Biochemist: How does a small protein grip a patch made largely of polar loops, with acids, amides and exposed aromatic rings all wanting different partners? The target is a GIY-YIG domain-containing protein from a Candidatus Nealsonbacteria bacterium, and the binder has 90 residues.

Target: MTNWYNFSEDLNLVPSTEGVYLLADTYHNVAYAGRADDLRKRLSEHPDPQNSCLRRKNIEYFAFEENSNSESRETELIDKYDPECNRT

Starting binder: SAFGVEVELEREEPDFLVLRLSRGDEEVKVLVEDKNSSVELVAEKSPLELNEAVVEAVRRYIAREKGIRAELVSIRTAGGKTRVLLRILN

Predicted complex (target, then binder):
Amino acid sequence: MTNWYNFSEDLNLVPSTEGVYLLADTYHNVAYAGRADDLRKRLSEHPDPQNSCLRRKNIEYFAFEENSNSESRETELIDKYDPECNRT
Amino acid sequence: SAFGVEVELEREEPDFLVLRLSRGDEEVKVLVEDKNSSVELVAEKSPLELNEAVVEAVRRYIAREKGIRAELVSIRTAGGKTRVLLRILN
Repeated sequence: MTNWYNFSEDLNLVPSTEGVYLLADTYHNVAYAGRADDLRKRLSEHPDPQNSCLRRKNIEYFAFEENSNSESRETELIDKYDPECNRT
Repeated sequence: SAFGVEVELEREEPDFLVLRLSRGDEEVKVLVEDKNSSVELVAEKSPLELNEAVVEAVRRYIAREKGIRAELVSIRTAGGKTRVLLRILN
């Protein structure tokens, strides 16, 4: 898992590969964990999230990990962080 | 406490802290990140403004508790957030 990147500045650093990601608020609280077949595409969609929980939170940061076994890794991240916005 | 500002540790991680600063009824939550040569502070808009006096309370806290001495470079407010840059002194 990378360190925290900022949505306003760092999306160009995200590779177009399969992997997992975390979303966090201003204070680095993990709000969501997910997977994508294309990390760059998925994270580029998140400046305007469709998840109502995420819209209520001030989501400012993301982290990611390239991983070809992303479904299993996503489950591990959800278990580790128990993110509020995955429960809804 | 600097300028009547009390500092409480809310969360501690290897690379950042979350502090709760208060003066009377007013409070601000502050993210404090160590960036090797600098310390960055971030706060959402709050009843207690993250101004020079409140930043001084943070500077004293990190000097005392983390051994990090840093000087104020800038305070910028935009997008409902205040961001502070401190330069670490050798």

Structural biologist: The binder's strands face the target's Thr26–Asn29 loop and nearby Glu60. Every structure and every shift in binding here is computed, with no measurement to confirm it.

Biochemist: Assume Arg83Trp is introduced in the binder's sixth strand. Is binding predicted to drop?

Structural biologist: No, it's predicted to rise. The salt bridge to target Glu60 gives way to a ring lying against that residue, and binder Val42 gains contact with target Thr26. Added packing may outweigh the lost charge pair in this setting. This becomes the running best, the base and comparison for the next mutant.

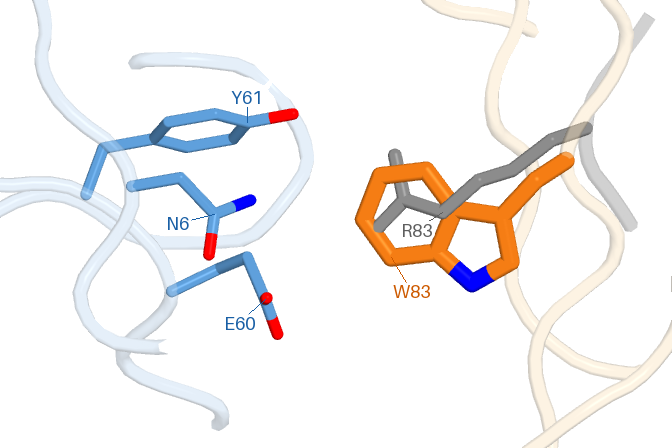
Close-up of Arg83Trp, with the old side chain gray, the new one orange, and target Asn6, Glu60 and Tyr61 blue. Only one of the repeated predictions is pictured each time, with dashes for its possible hydrogen bonds; some don't hold up in repeat predictions, and the text doesn't count them.

Biochemist: Might Val42Ala + Gly79Asp be expected to bind more poorly?

Structural biologist: Yes, poorer binding is expected. Val42, in the fourth strand, rests against target Thr26, which alanine only grazes. Loop position 79 makes no lasting target contact either way. That points toward the lost valine, though this pair cannot prove it.

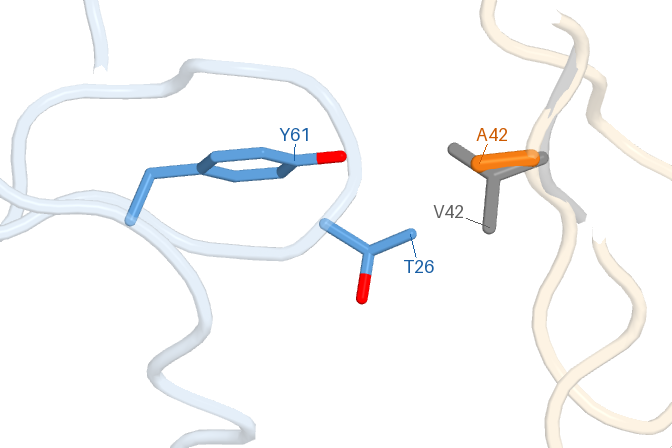
Close-up of Val42Ala with target Thr26 and Tyr61.

Biochemist: Hypothetically, would Arg11Met make this binder worse or better?

Structural biologist: Much worse, by prediction. From the first strand, Arg11 hydrogen-bonds to target Asn29 and the backbone of target Tyr27 and His28. Methionine has length but no side-chain donor, which may be why the model cannot place this mutant reliably.

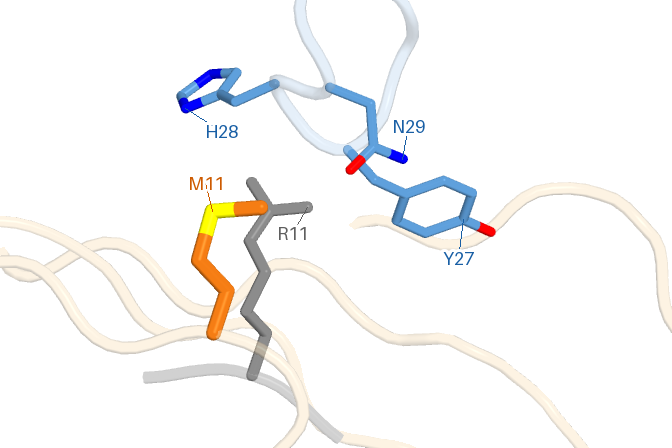
Close-up of Arg11Met with target Tyr27, His28 and Asn29.

Biochemist: Would Phe16Arg + Glu33Asn be a step backward?

Structural biologist: Yes, predicted binding worsens sharply. Phe16 in the second strand lies against target His28, and Glu33 in the third hydrogen-bonds to it. Both partners of that histidine change together, and no dependable complex emerges to apportion the blame.

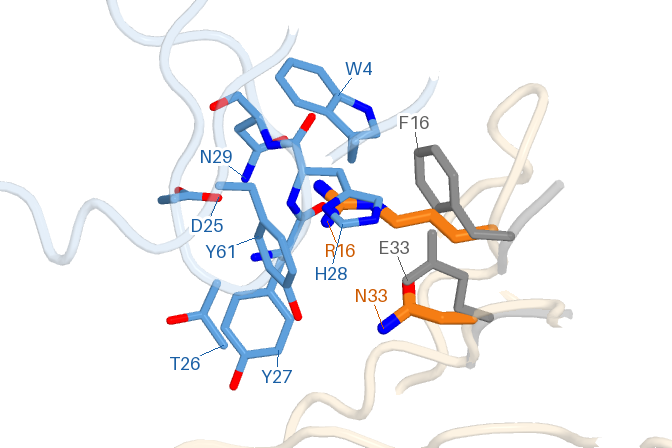
Phe16Arg + Glu33Asn laid onto the earlier design's pose, near target Trp4, Tyr27, His28 and Tyr61.

Biochemist: Assume Val42Ala comes alone. Is binding predicted to drop?

Structural biologist: Yes, it's predicted to drop, so this replacement suffices without Gly79Asp. Alanine again scarcely reaches target Thr26, while binder Lys81 loses its own Thr26 contact and its hydrogen bond to target Asn58. Valine's methyl groups probably fill useful space beside the threonine.

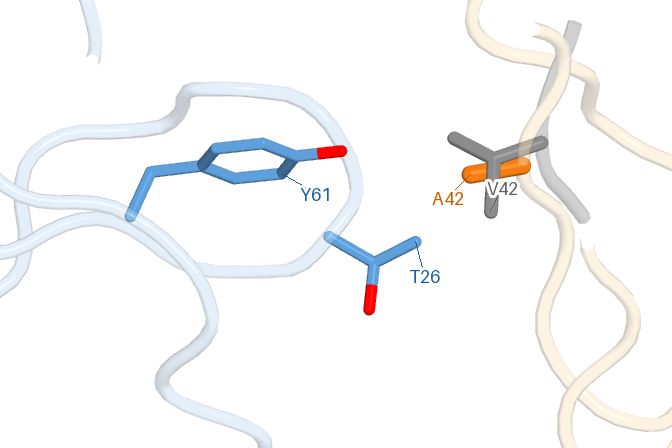
Close-up of Val42Ala with target Thr26 and Tyr61.

Biochemist: Might Asp34Ile + Lys81Ile be expected to bind more poorly?

Structural biologist: Yes, it should bind less well. Lys81, in the sixth strand, touches target Thr26, hydrogen-bonds to Asn58 and pairs with Glu60; isoleucine only skims them. Binder Val18, Val42 and Trp83 lose contacts too, while position 34 stays clear of the target. Leaving Glu60 without a positive partner may contribute.

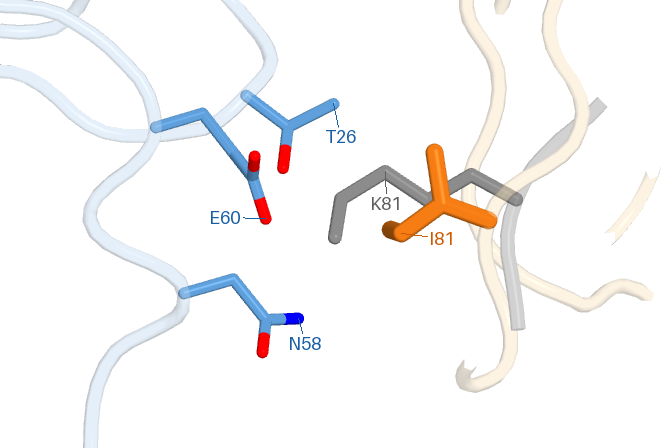
Close-up of Lys81Ile with target Thr26, Asn58 and Glu60.

Biochemist: Hypothetically, would Arg11Lys + Val42Ala make binding worse or better?

Structural biologist: Far worse in the prediction, with no trustworthy placement. Lysine keeps the charge but alters the group bonding to the target loop, and alanine trims the support for target Thr26. Val42Ala alone costs less, but this says little about lysine by itself.

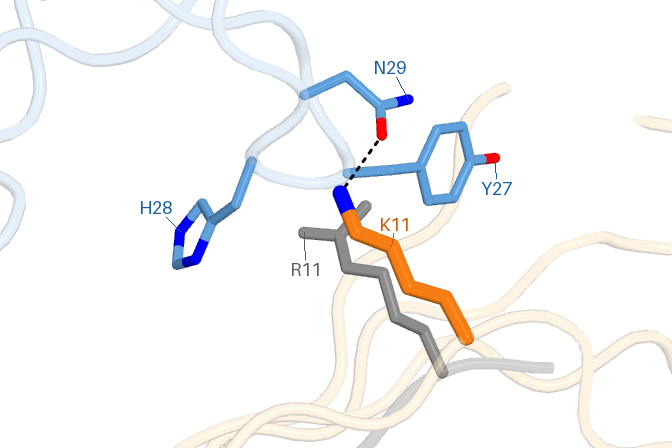
Close-up of Arg11Lys with target Tyr27, His28 and Asn29.

Biochemist: Would Asp15Thr + Glu44Lys be a step backward?

Structural biologist: Yes, modelled binding worsens. Glu44, in the fourth strand, hydrogen-bonds to target Thr26 and Asn58. Lysine keeps the packing and the backbone bond to target Tyr27 but loses those other bonds, suggesting that an acceptor suits this spot. Loop position 15 also gives up a faint touch on target Asn3.

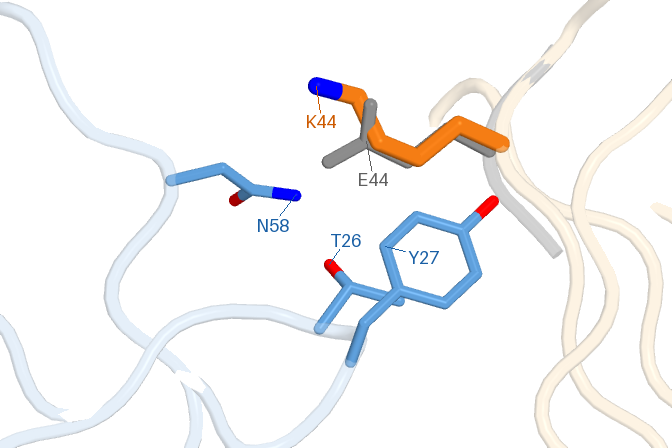
Close-up of Glu44Lys with target Thr26, Tyr27 and Asn58.

Biochemist: Assume Lys29Ile + Leu31Phe is introduced. Is binding predicted to drop?

Structural biologist: Yes, a steep drop is predicted, and the complex becomes uncertain. In the third strand, Lys29 flanks target Tyr27 and bonds to it through the backbone, while Leu31 touches target Tyr27, His28 and Tyr61. Added branching or bulk could crowd the tyrosine at the loop's center.

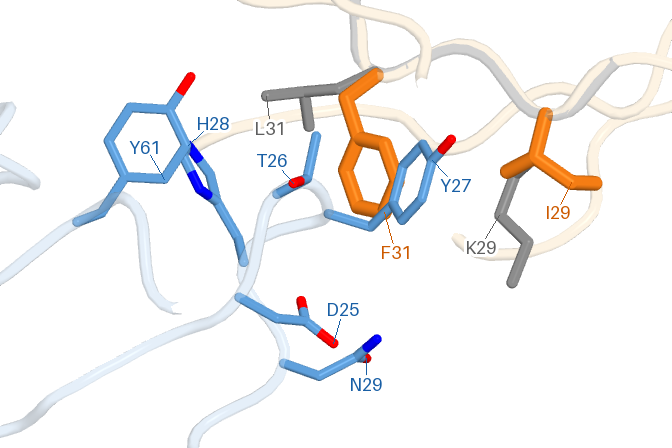
Lys29Ile + Leu31Phe laid onto the earlier design's pose, near target Thr26, Tyr27, His28 and Tyr61.

Biochemist: Might Glu44Lys + Lys81Arg be expected to bind more poorly?

Structural biologist: Yes, much poorer binding is expected, with no settled arrangement. The original residues both engage target Thr26 and Asn58. Turning that neighboring acid and base into two bases could add repulsion while removing an acceptor.

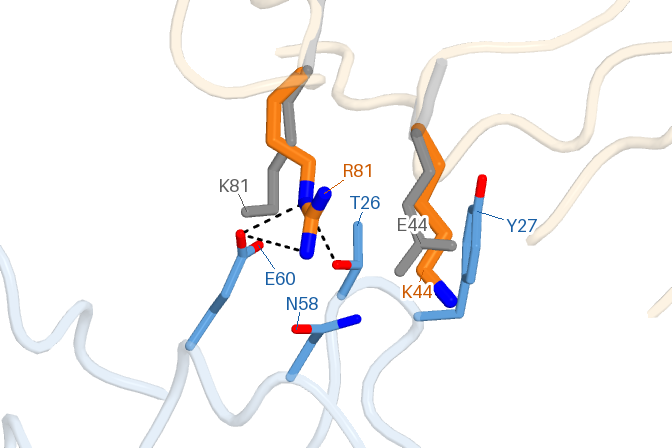
Close-up of Glu44Lys + Lys81Arg with target Thr26, Tyr27, Asn58 and Glu60.

Biochemist: Hypothetically, would Arg11Leu make this binder worse or better?

Structural biologist: Much worse, as computed, and its position on the target is unresolved. Like methionine, leucine cannot replace arginine's hydrogen bonds to the target loop. Hydrophobic bulk seems a poor match for those polar groups.

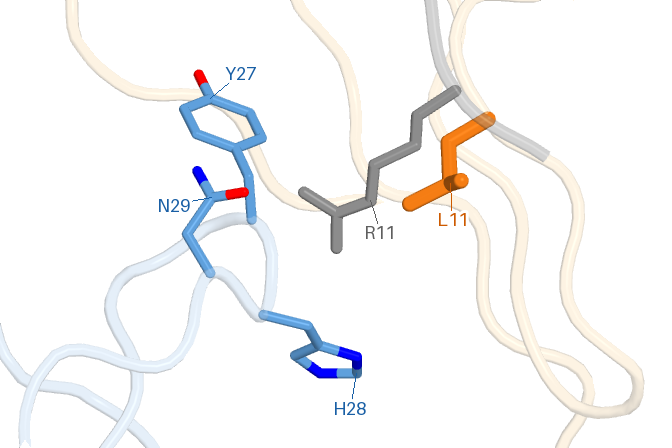
Close-up of Arg11Leu with target Tyr27, His28 and Asn29.

Biochemist: Would Phe16Gln + Trp83Arg be a step backward?

Structural biologist: Yes, a large predicted one, without a reliable complex. The rings against target His28 and Glu60 both go. Since the starting binder has a defined interface with Arg83, I suspect the loss of Phe16.

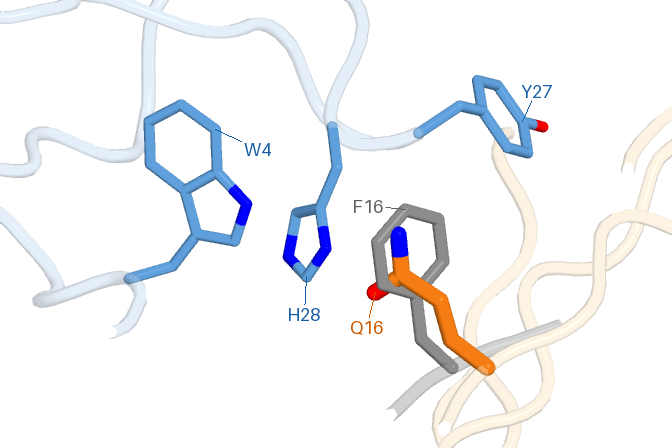
Close-up of Phe16Gln with target Trp4, Tyr27 and His28.

Biochemist: Assume Leu31Ile + Lys35Arg is introduced. Is binding predicted to drop?

Structural biologist: Yes, it's predicted to fall a long way, leaving the docking in doubt. Isoleucine branches nearer the backbone than leucine and may fit badly against target Tyr27 and His28. Lys35 has no persistent target contact, but its replacement cannot be cleared.

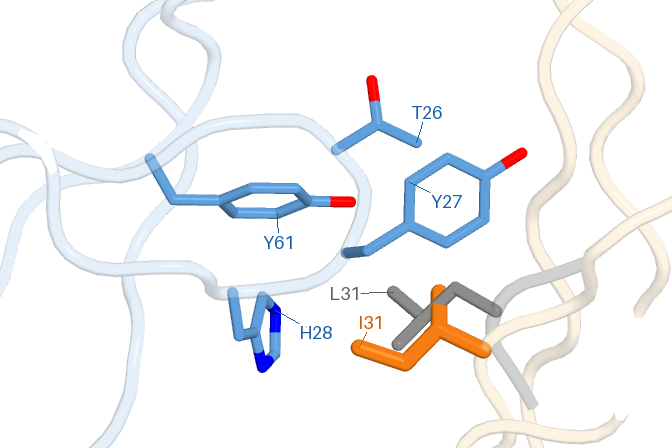
Close-up of Leu31Ile with target Thr26, Tyr27, His28 and Tyr61.

Biochemist: Might Ala43Gly be expected to bind more poorly?

Structural biologist: Yes, weaker binding is expected. Either residue only brushes target Tyr27, although binder Leu31 loses touch with target Tyr61. The contacts explain little; glycine may loosen the strand carrying Val42 and Glu44.

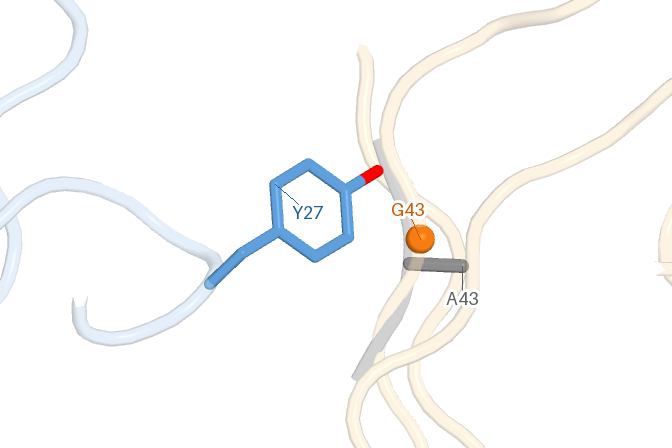
Close-up of Ala43Gly with target Tyr27.

Biochemist: Hypothetically, would Arg11Lys + Leu31Ala make binding worse or better?

Structural biologist: Better, the model says, so both pass into the running best. Lysine preserves arginine's hydrogen bonds to the loop. Alanine still touches target Tyr27 but releases His28 and Tyr61. Binder Glu13 now bonds to target His28 and Phe16 reaches Tyr27, though binder Lys81 and Trp83 shed some contacts. The smaller residue may let the loop settle differently, but neither replacement is isolated.

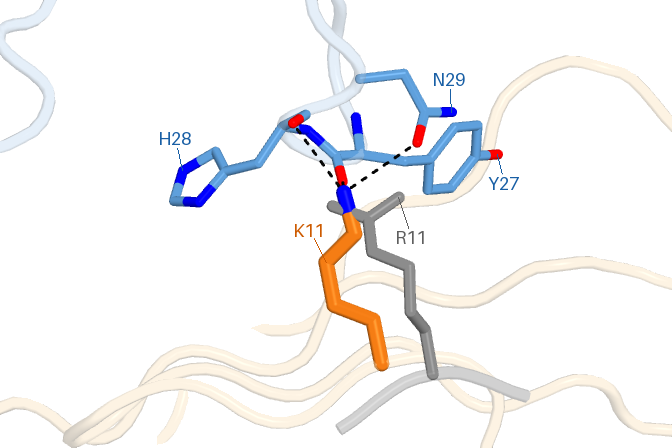
Close-up of Arg11Lys with target Tyr27, His28 and Asn29.

Biochemist: Would Lys11Ala be a step backward?

Structural biologist: Yes, predicted binding worsens. Alanine loses the bonds to target Asn29 and the loop backbone and offers no steady contact instead. That supports the value of a long hydrogen-bond donor here.

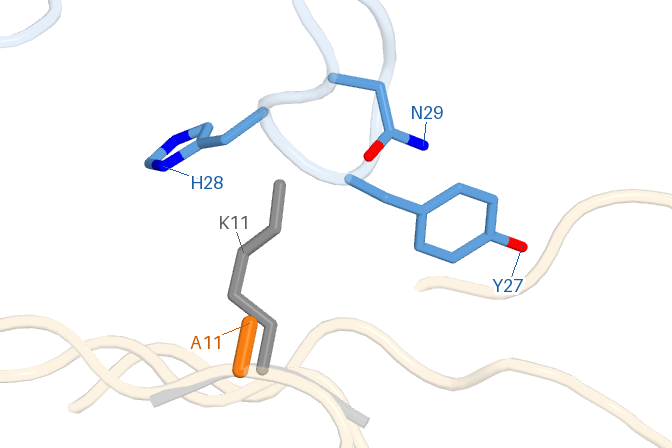
Close-up of Lys11Ala with target Tyr27, His28 and Asn29.

Biochemist: Assume Phe16Leu + Ala43Ser is introduced. Is binding predicted to drop?

Structural biologist: Yes, heavily, and the prediction offers no credible placement. Phe16 now lies against both target Tyr27 and His28, and leucine lacks its flat face. Serine also adds polarity near Tyr27, so either could matter.

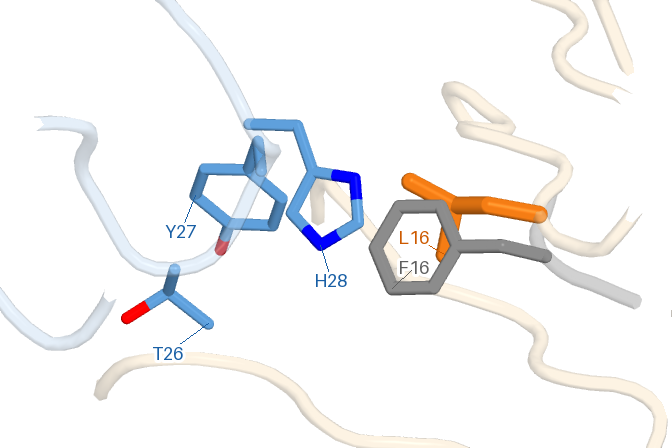
Close-up of Phe16Leu with target Thr26, Tyr27 and His28.

Biochemist: Might Phe16Glu + Val18Ile be expected to bind more poorly?

Structural biologist: Yes, far poorer binding is expected, again with uncertain docking. Both second-strand residues cushion target Tyr27; one becomes charged, the other larger. Every mutant lacking Phe16 fares badly, although each carries another replacement.

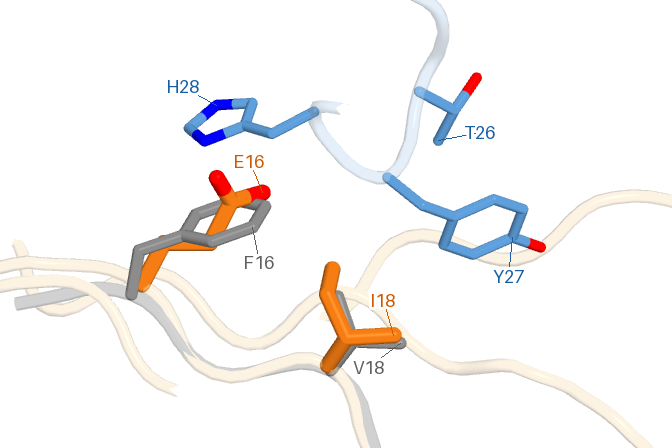
Phe16Glu + Val18Ile laid onto the earlier design's pose, near target Thr26, Tyr27 and His28.

Biochemist: Hypothetically, would Lys81Ile + Trp83Arg make this binder worse or better?

Structural biologist: Far better, by prediction, and both are kept. Trp83 has no steady target contact in the running best. Arginine there takes over the salt bridge to target Glu60 from Lys81, while Ile81 retains contact with target Asn58. Binder Ala31 reaches target Thr26, binder Glu33 bonds to target Tyr61, and binder Lys35 pairs with target Glu9, though binder Glu44 lets go of Asn58. Unlike the earlier Ile81 mutant, this one leaves Glu60 a positive partner, which may help explain the difference.

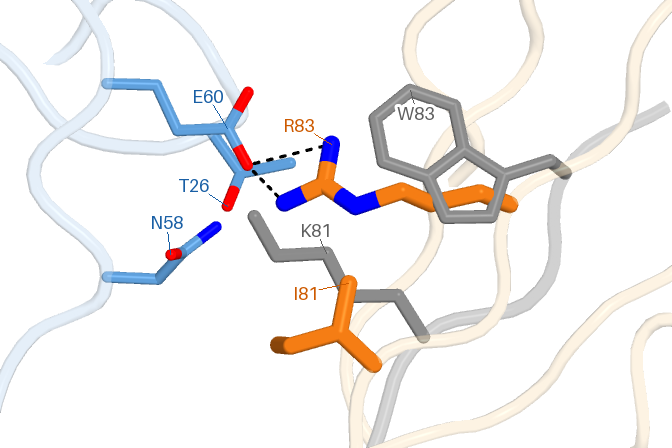
Close-up of Lys81Ile + Trp83Arg with target Thr26, Asn58 and Glu60.

Biochemist: Which design comes out best overall?

Structural biologist: That one, carrying Arg11Lys + Leu31Ala + Lys81Ile relative to the start, with Arg83 restored. It is predicted to bind far better than the starting binder, and its interface is modelled with confidence.

Final binder: SAFGVEVELEKEEPDFLVLRLSRGDEEVKVAVEDKNSSVELVAEKSPLELNEAVVEAVRRYIAREKGIRAELVSIRTAGGITRVLLRILN

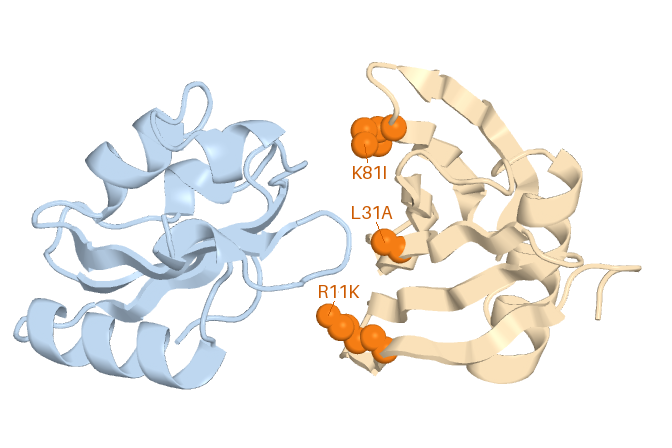
The whole final complex, with the target pale blue, the binder pale orange, and side chains that differ from the start as orange spheres.

Biochemist: So what does this target want from a binder?

Structural biologist: The predictions favor a close fit around target Tyr27, built from binder Phe16, Val18, Lys29 and a small Ala31, with backbone hydrogen bonds from positions 29 and 44. They favor a long, positive donor at binder position 11 for the loop backbone and target Asn29, and binder Val42 and Glu44 beside target Thr26. Target Glu60 appears to want a positive partner, best supplied here by binder Arg83 with Ile81 alongside. Binder Glu13, Glu33 and Lys35 add polar links to target His28, Tyr61 and Glu9, respectively.

In the binder, the predictions argue against nonpolar residues at 11, alanine at 42 and glycine at 43. Less directly, because the replacements come in pairs, they discourage losing the ring at 16, isoleucine or phenylalanine at 31, and lysine at 44. Arg11Lys, Lys81Ile and Trp83Arg each appear in both losing and winning mutants, so judge a side chain together with the rest of the interface.